# Mutations in a minibinder against the ADP-ribose pyrophosphatase YjhB

The target is the NUDIX-family ADP-ribose pyrophosphatase YjhB from Intrasporangiaceae.

Target sequence: MPTPADDADTADTDVGVEVVHRRAVRVVLLDERDHVLMIHGCDPRNPERTYWYSLGGGVEEGEDTREAAVREVWEETGLRLAPEELVGPLREDVVVFPFDGRQIHQEQVFFGARTTRFEAAPAAFEELEELSTITIDWLPGRALGQVAETVFPEFLAELVEDLVAREAATSAPTSQNWL

Starting binder sequence: LSGEFLDQLTPEQRELFEREFESLPTEELFPPGVKSIEEMTPEQRDEFYRDFALVYLRPLLPGVDFSR

The two are predicted to dock like this:
């Protein structure tokens, strides 16, 4: 499963490299303490360099982006969300990175969701995902800029702030709201 | 310093944790509304130590279980 974690700054200098266009979804999943659930992984060819990246993955042919987001969250964490529980799109982005001798041009859409904290356990990993995933853990959303390892996307803290701000804007000051 | 998270550290990892804990900023790891470590419950403090280690030290702590 390709990720933007390896979109190095080496620039695409290889003439004749096959270009693959891919659509992906990403999910910023927050617990009740505004911690974000992240995948900690590595490039199998360079396992000493580890990094964090958002939940998500490729959109399948004919699949709606919200359906893809719900599916990927379940596959990666075991959590079942309804599409209506997703907030967004929060952001759309294009990343370019090399993978398996190809240049991947990935359009990606970020959604947000809220949950009660749980211990994530992948429900459906393929062999490459098992080789490249170290763990799935909660990072404090307020401390994302302090994380010693690389965190993708670079704007994740902004997405967390946006999601929290959207919730504050829609919340009632009392429990009298019809929630 | 004590708690379930810290109990899983080796003596070398514990020494690293304590050294870095004295020198690195911690305020962004406080629970909402909490202004000091002394205000934390034992459960909050345990999670705070886990969060500190996860944010600052994870590459140096092989084998540590952050999910508890």
């Amino acid at each position: 499963m390709p990720t933007p974690a390896d979109d190095a700054d080496t620039a695409d200098t290889d003439v004749g490299v096959e270009v693959v266009h891919r659509r992906a979804v990403r999910v910023v999943l927050l617990d009740e303490r505004d911690h974000v659930l992240m995948i900690h992984g590595c490039d199998p060819r360079n396992p000493e360099r580890t990094y964090w990246y958002s939940l998500g993955g490729g959109v399948e042919e004919g699949e709606d982006t919200r359906e893809a987001a719900v599916r990927e969250v379940w596959e990666e964490t075991g959590l079942r969300l309804a599409p209506e529980e997703l907030v967004g799109p929060l952001r759309e982005d294009v990343v370019v990175f090399p993978f398996d001798g190809r240049q991947i041009h990935q359009e990606q859409v970020f959604f947000g969701a809220r949950t009660t904290r749980f211990e994530a356990a992948p429900a459906a990993f393929e062999e490459l995902e098992e080789l490249s995933t170290i763990t799935i853990d909660w990072l404090p959303g307020r401390a994302l800029g302090q994380v010693a390892e690389t965190v993708f996307p670079e704007f994740l803290a902004e997405l967390v702030e946006d999601l929290v701000a959207r919730e504050a804007a829609t919340s009632a000051p009392t429990s009298q709201n019809w929630l | 310093l004590s708690g379930e998270f810290l109990d899983q550290l080796t003596p070398e990892q514990r020494e690293l944790f304590e050294r870095e804990f004295e020198s690195l900023p911690t305020e962004e790891l406080f629970p909402p509304g909490v202004k000091s470590i002394e205000e934390m419950t034992p459960e909050q403090r345990d999670e705070f130590y886990r969060d500190f280690a996860l944010v600052y030290l994870r590459p140096l702590l092989p084998g540590v279980d952050f999910s508890r």

All structures and binding effects described here are computational predictions, and none has been measured experimentally.

## S67->R

The starting design is the first baseline. Its loop residue S67, replaced here by arginine, only grazes target E119 and D137.

Computed binding goes up, and this mutant becomes the baseline. R67 lies against target E119 and forms a salt bridge with it, although binder R58 loses its packing on target W52. The long, positive side chain probably helps by engaging an acidic group that serine can hardly reach.

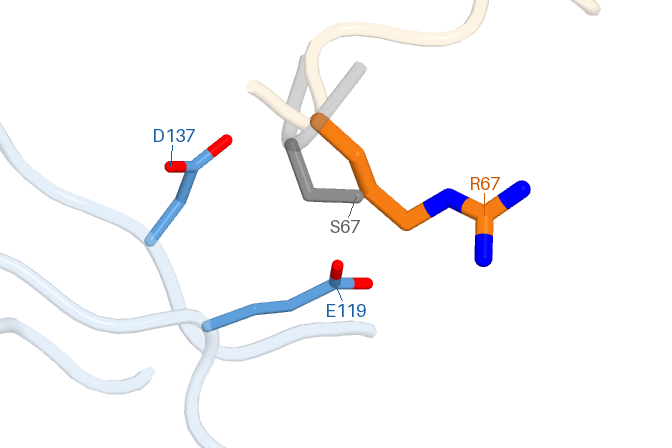
S67->R beside target E119 and D137, with the old side chain in gray, the new one in orange and target residues in blue. Only one of the repeated predictions is pictured each time, with dashes for its possible hydrogen bonds; the text counts only contacts that most of the models share.

## E27->M/R68->E

Both binder residues sit in loops at the interface margin, E27 brushing target R142 and R68 brushing target E119.

Computed binding holds about level, and the baseline stays. M27 remains marginal, E68 grazes target R117, and binder D51 gains a salt bridge with target R33. Such faint contacts at the mutated sites may explain why even a charge reversal is tolerated.

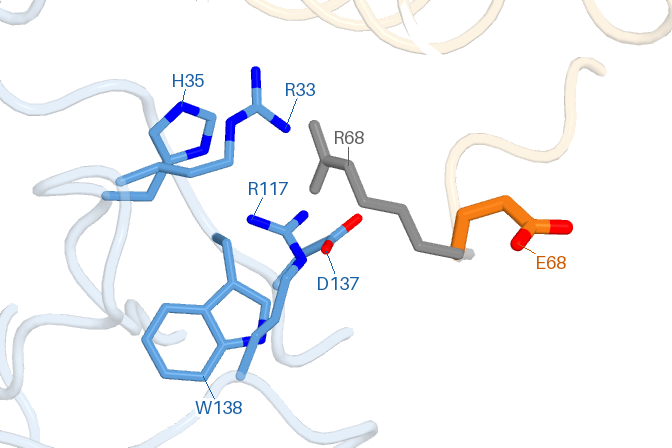
R68->E with target R33, H35, R117, D137 and W138.

## T26->K

Lysine replaces binder T26, a loop residue with no lasting contact with the target.

There is no appreciable change in computed binding, so the mutation is not kept. K26 also finds no steady partner, presumably leaving its charge too far away to matter.

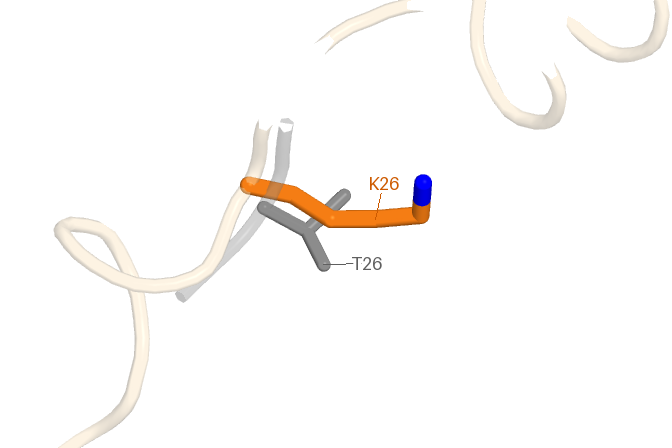
T26->K, with no target residue near enough to be drawn.

## D51->G/R67->S

D51, in the binder's third helix, rests against target P140, while binder R67 holds the salt bridge with target E119.

Computed binding goes down sharply, and the pair is discarded. Neither new residue keeps a steady contact, and the binder shifts on the target. Binder E47 loses its salt bridge with target R33 and approaches the like charge of target D137; new hydrogen bonds elsewhere do not compensate. Serine undoes the earlier gain, and glycine may both remove packing and loosen the helix, but their shares cannot be separated.

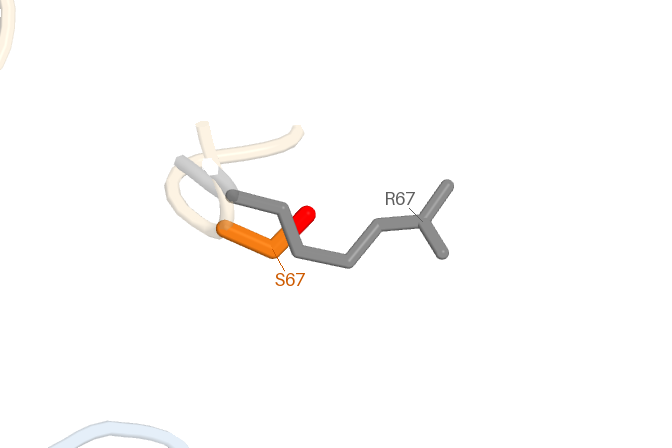
R67->S with the old binder laid onto the new pose and no target residue near enough to be drawn.

## E47->Y/Y56->M

In the binder's third helix, E47 forms a salt bridge with target R33, and Y56 both packs against and hydrogen-bonds to target Q146.

With the two replaced, computed binding goes down and the baseline is retained. Y47 only skims target R33 and R117, while M56 keeps the packing without the hydrogen bond. The loss of either polar interaction, or both, could be responsible.

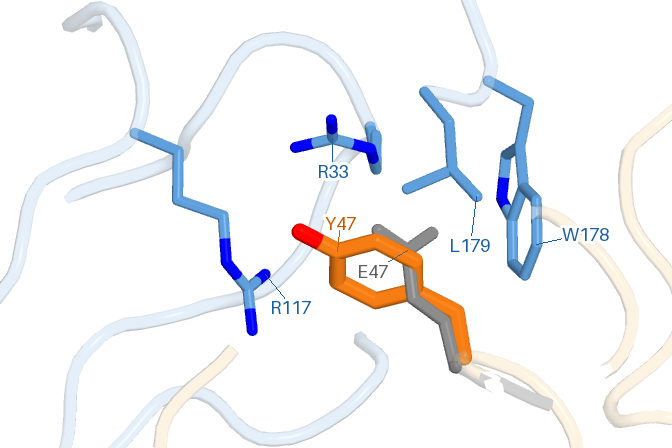
E47->Y with target R33, R117, W178 and L179.

## V55->T

Binder V55, also in the third helix, nestles among target P140, A143, Q146 and V147, and its backbone hydrogen-bonds to that of target A148.

This single mutation sends computed binding far down and is rejected. The mutant cannot be placed reliably on the target, so its contacts are unknown. Threonine is close to valine in shape but exchanges a methyl group for a hydroxyl, which suggests that burying a polar group in this largely nonpolar site is costly.

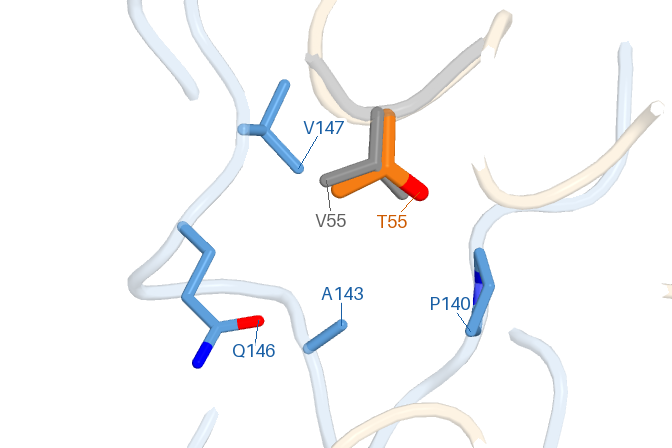
V55->T laid onto the earlier design's pose, with target P140, A143, Q146 and V147.

## R67->Y/R68->L

This mutant replaces both arginines at the binder's C-terminus: R67, which pairs with target E119, and R68, which hardly reaches it.

Computed binding goes down, and neither mutation is carried forward. Y67 lies against target E119 and D137 and hydrogen-bonds to the backbone of target I136, while L68 has no stable contact. The tyrosine's contacts may not make up for the lost salt bridge and positive charge beside this acidic patch.

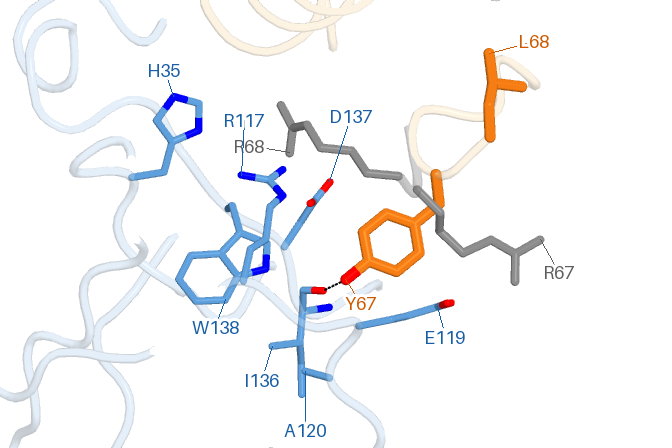
R67->Y/R68->L with target residues including R117, E119, I136 and D137.

## F66->M/R68->G

In the same binder tail, F66 makes only glancing contact with target D137, as R68 does with target E119.

The pair brings computed binding down and is set aside. M66 still grazes target D137, and G68 has no steady partner. These contacts do not explain the decline, though a more flexible tail is one possibility.

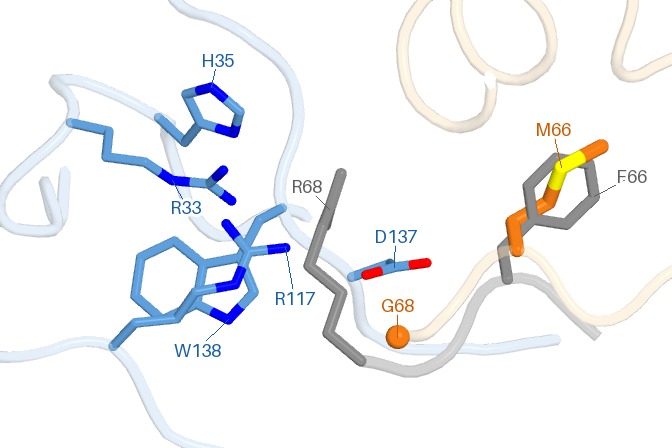
F66->M/R68->G with target R33, H35, R117, D137 and W138.

## L54->K/R68->N

Binder L54 packs from the third helix against target W52 and L139, whereas binder R68 lies at the fringe of target E119.

Computed binding goes up, making this mutant the new baseline. K54 forms a salt bridge with target D137 and a hydrogen bond to the backbone of target W138, despite the nearby positive charge of target R117. N68 hydrogen-bonds to that arginine. Binder D51 also gains a salt bridge with target R33, and binder R58 moves its packing from target H40 to W52 and E149. The new polar interactions plausibly outweigh the lost leucine packing, although neither mutation is tested alone.

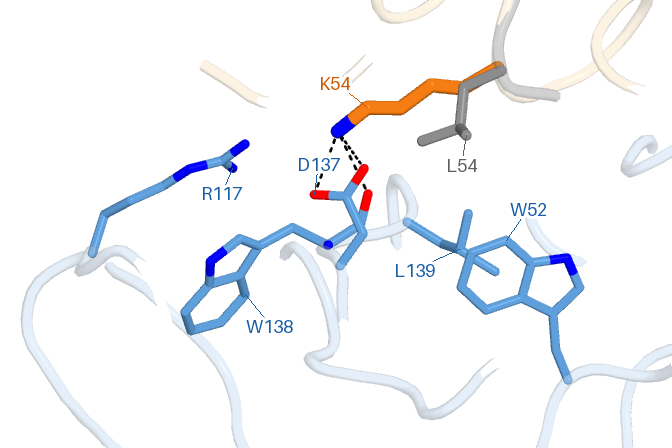
L54->K with target W52, R117, D137, W138 and L139.

## V55->I/R67->K

Binder V55 occupies the site lined by target P140, A143, Q146 and V147. In this baseline, binder R67 rests on target E119 and hydrogen-bonds to the backbone of target A120.

Computed binding goes down, so the baseline stands. I55 retains the valine's contacts, but K67 turns to target D137 and the I136 backbone. Binder R58 loses its hold on target E149, and binder N68 its bond to target R117. The larger isoleucine may nudge the helix, or lysine may fail to reproduce arginine's reach and hydrogen-bonding geometry.

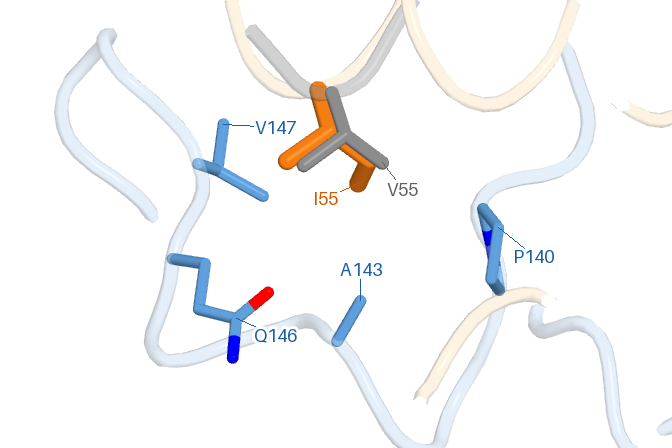
V55->I with target P140, A143, Q146 and V147.

## F66->Q/R67->S

Two neutral polar residues replace binder F66, which skims target D137, and binder R67, which engages target E119 and A120.

Here computed binding goes down, and the mutant is dropped. Both new residues merely brush target D137. Binder D51 loses its salt bridge with target R33, while binder E47 gains one with target R117. The result agrees with the earlier advantage of arginine over serine at position 67, though losing F66 may contribute.

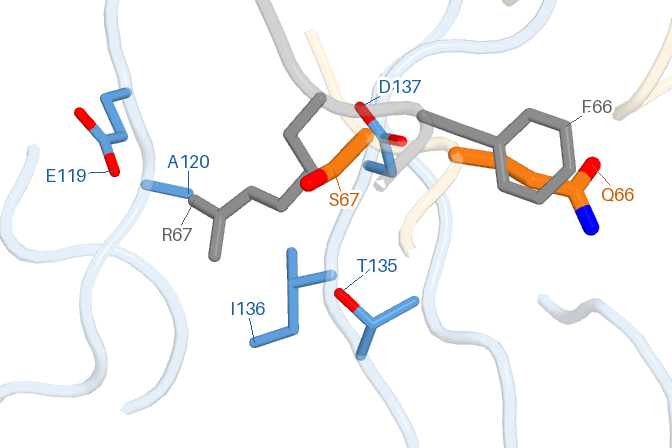
F66->Q/R67->S with target E119, A120, T135, I136 and D137.

## R58->K

From the binder's third helix, R58 lies against target W52 and E149 and forms a salt bridge with the latter.

Although the charge is conserved, computed binding goes down, and arginine is retained. K58 packs against target H40 and W52 without the salt bridge, and binder N68 loses its hydrogen bond to target R117. Arginine's longer side chain and flat guanidinium group may be better suited to spanning target W52 and E149.

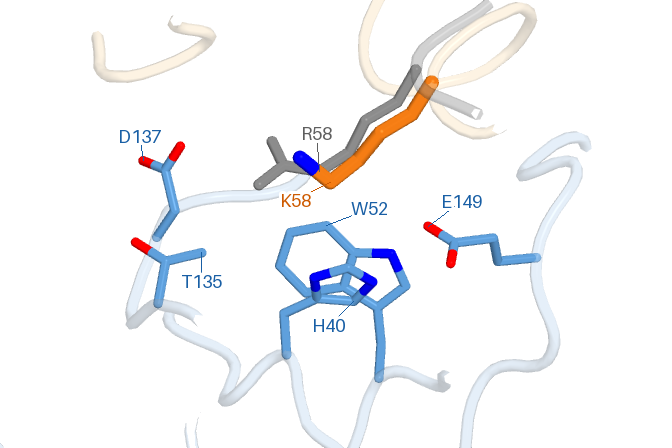
R58->K with target H40, W52, T135, D137 and E149.

## P32->A

Binder P32 lies in a loop and has no persistent target contact.

Computed binding is essentially unchanged, as is the baseline. A32 likewise stays clear of the target, although binder F30 gains a backbone hydrogen bond to target R142. Proline's rigidity appears dispensable here.

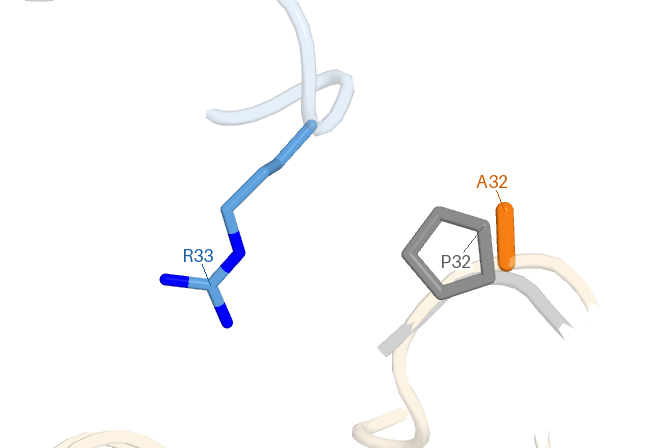
P32->A with target R33.

## E27->L/L29->R

Within a binder loop, E27 lightly touches target R142, and L29 sits against target P140.

Computed binding goes down steeply, and both mutations are rejected. L27 makes no steady contact, while R29 leaves the proline to lie against target R142. Binder R58 also loses its packing on target E149. Trading a nonpolar contact for neighbouring positive charges makes L29->R the likelier cause, but it is not isolated.

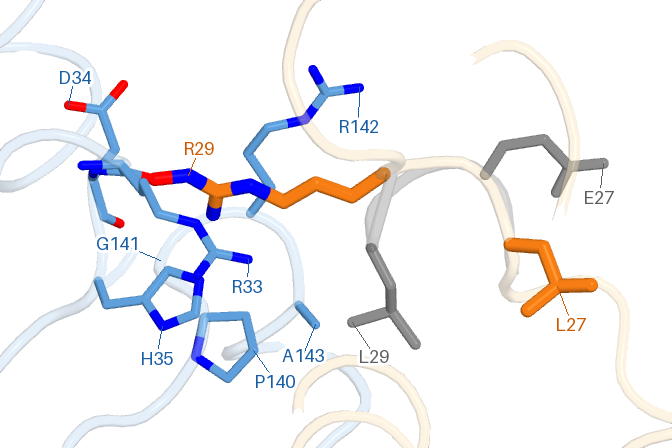
E27->L/L29->R with target residues including P140, G141, R142 and A143.

## E27->K/R58->H

This mutant alters binder E27, on the edge of target R142, and binder R58, the partner of target W52 and E149.

Computed binding stays about the same, and the baseline is kept. K27 has no lasting contact, and H58 packs only against target W52. The salt bridge to target E149 therefore seems not to be essential. Histidine's flat ring may suit the tryptophan better than lysine does, or E27->K may offset a loss.

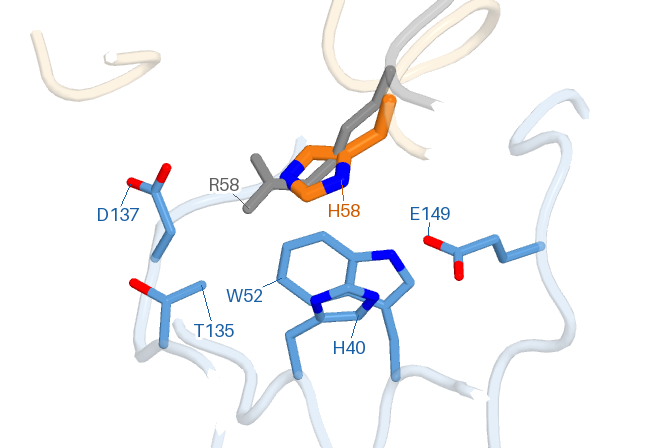
R58->H with target H40, W52, T135, D137 and E149.

## The final design: L54->K/S67->R/R68->N

The best design carries these three mutations, which together take computed binding far above that of the starting design. Its interface is predicted with confidence.

Final binder sequence: LSGEFLDQLTPEQRELFEREFESLPTEELFPPGVKSIEEMTPEQRDEFYRDFAKVYLRPLLPGVDFRN

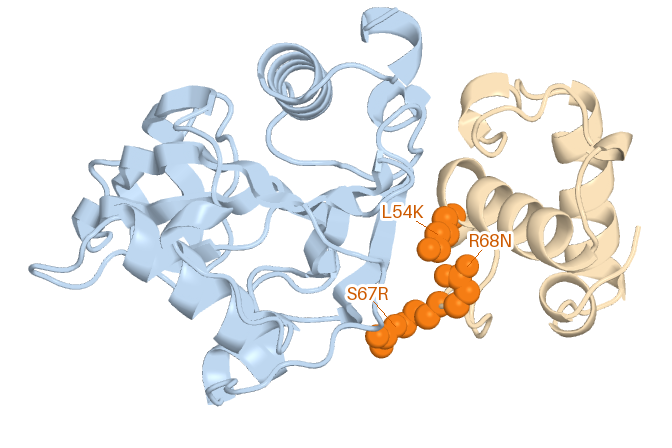
The final complex, with the target in pale blue, the binder in pale orange and side chains that differ from the start as orange spheres.

The predictions favor an interface carried by the binder's third helix, with a compact nonpolar centre. Valine at position 55 fits among target P140, A143, Q146 and V147, and leucine at loop position 29 also covers the proline. Around them, the favored side chains complement the target's polar groups: acids at binder positions 47 and 51 for target R33, lysine at 54 for target D137 and the W138 backbone, and tyrosine at 56 for target Q146. At binder position 58, arginine or possibly histidine suits target W52. In the binder's tail, arginine at 67 engages target E119 and A120, and asparagine at 68, favored together with K54, reaches target R117.

On the binder, the clearest things to avoid are threonine at 55, lysine at 58 and serine at 67. Paired mutations also argue, less directly, against glycine at 51, arginine at 29, extra bulk at 55, other substitutes for R67, and replacing F66 or the E47 and Y56 pair. Binder positions 26, 27 and 32 appear more tolerant, but the substitutions tried there bring no predicted gain in binding.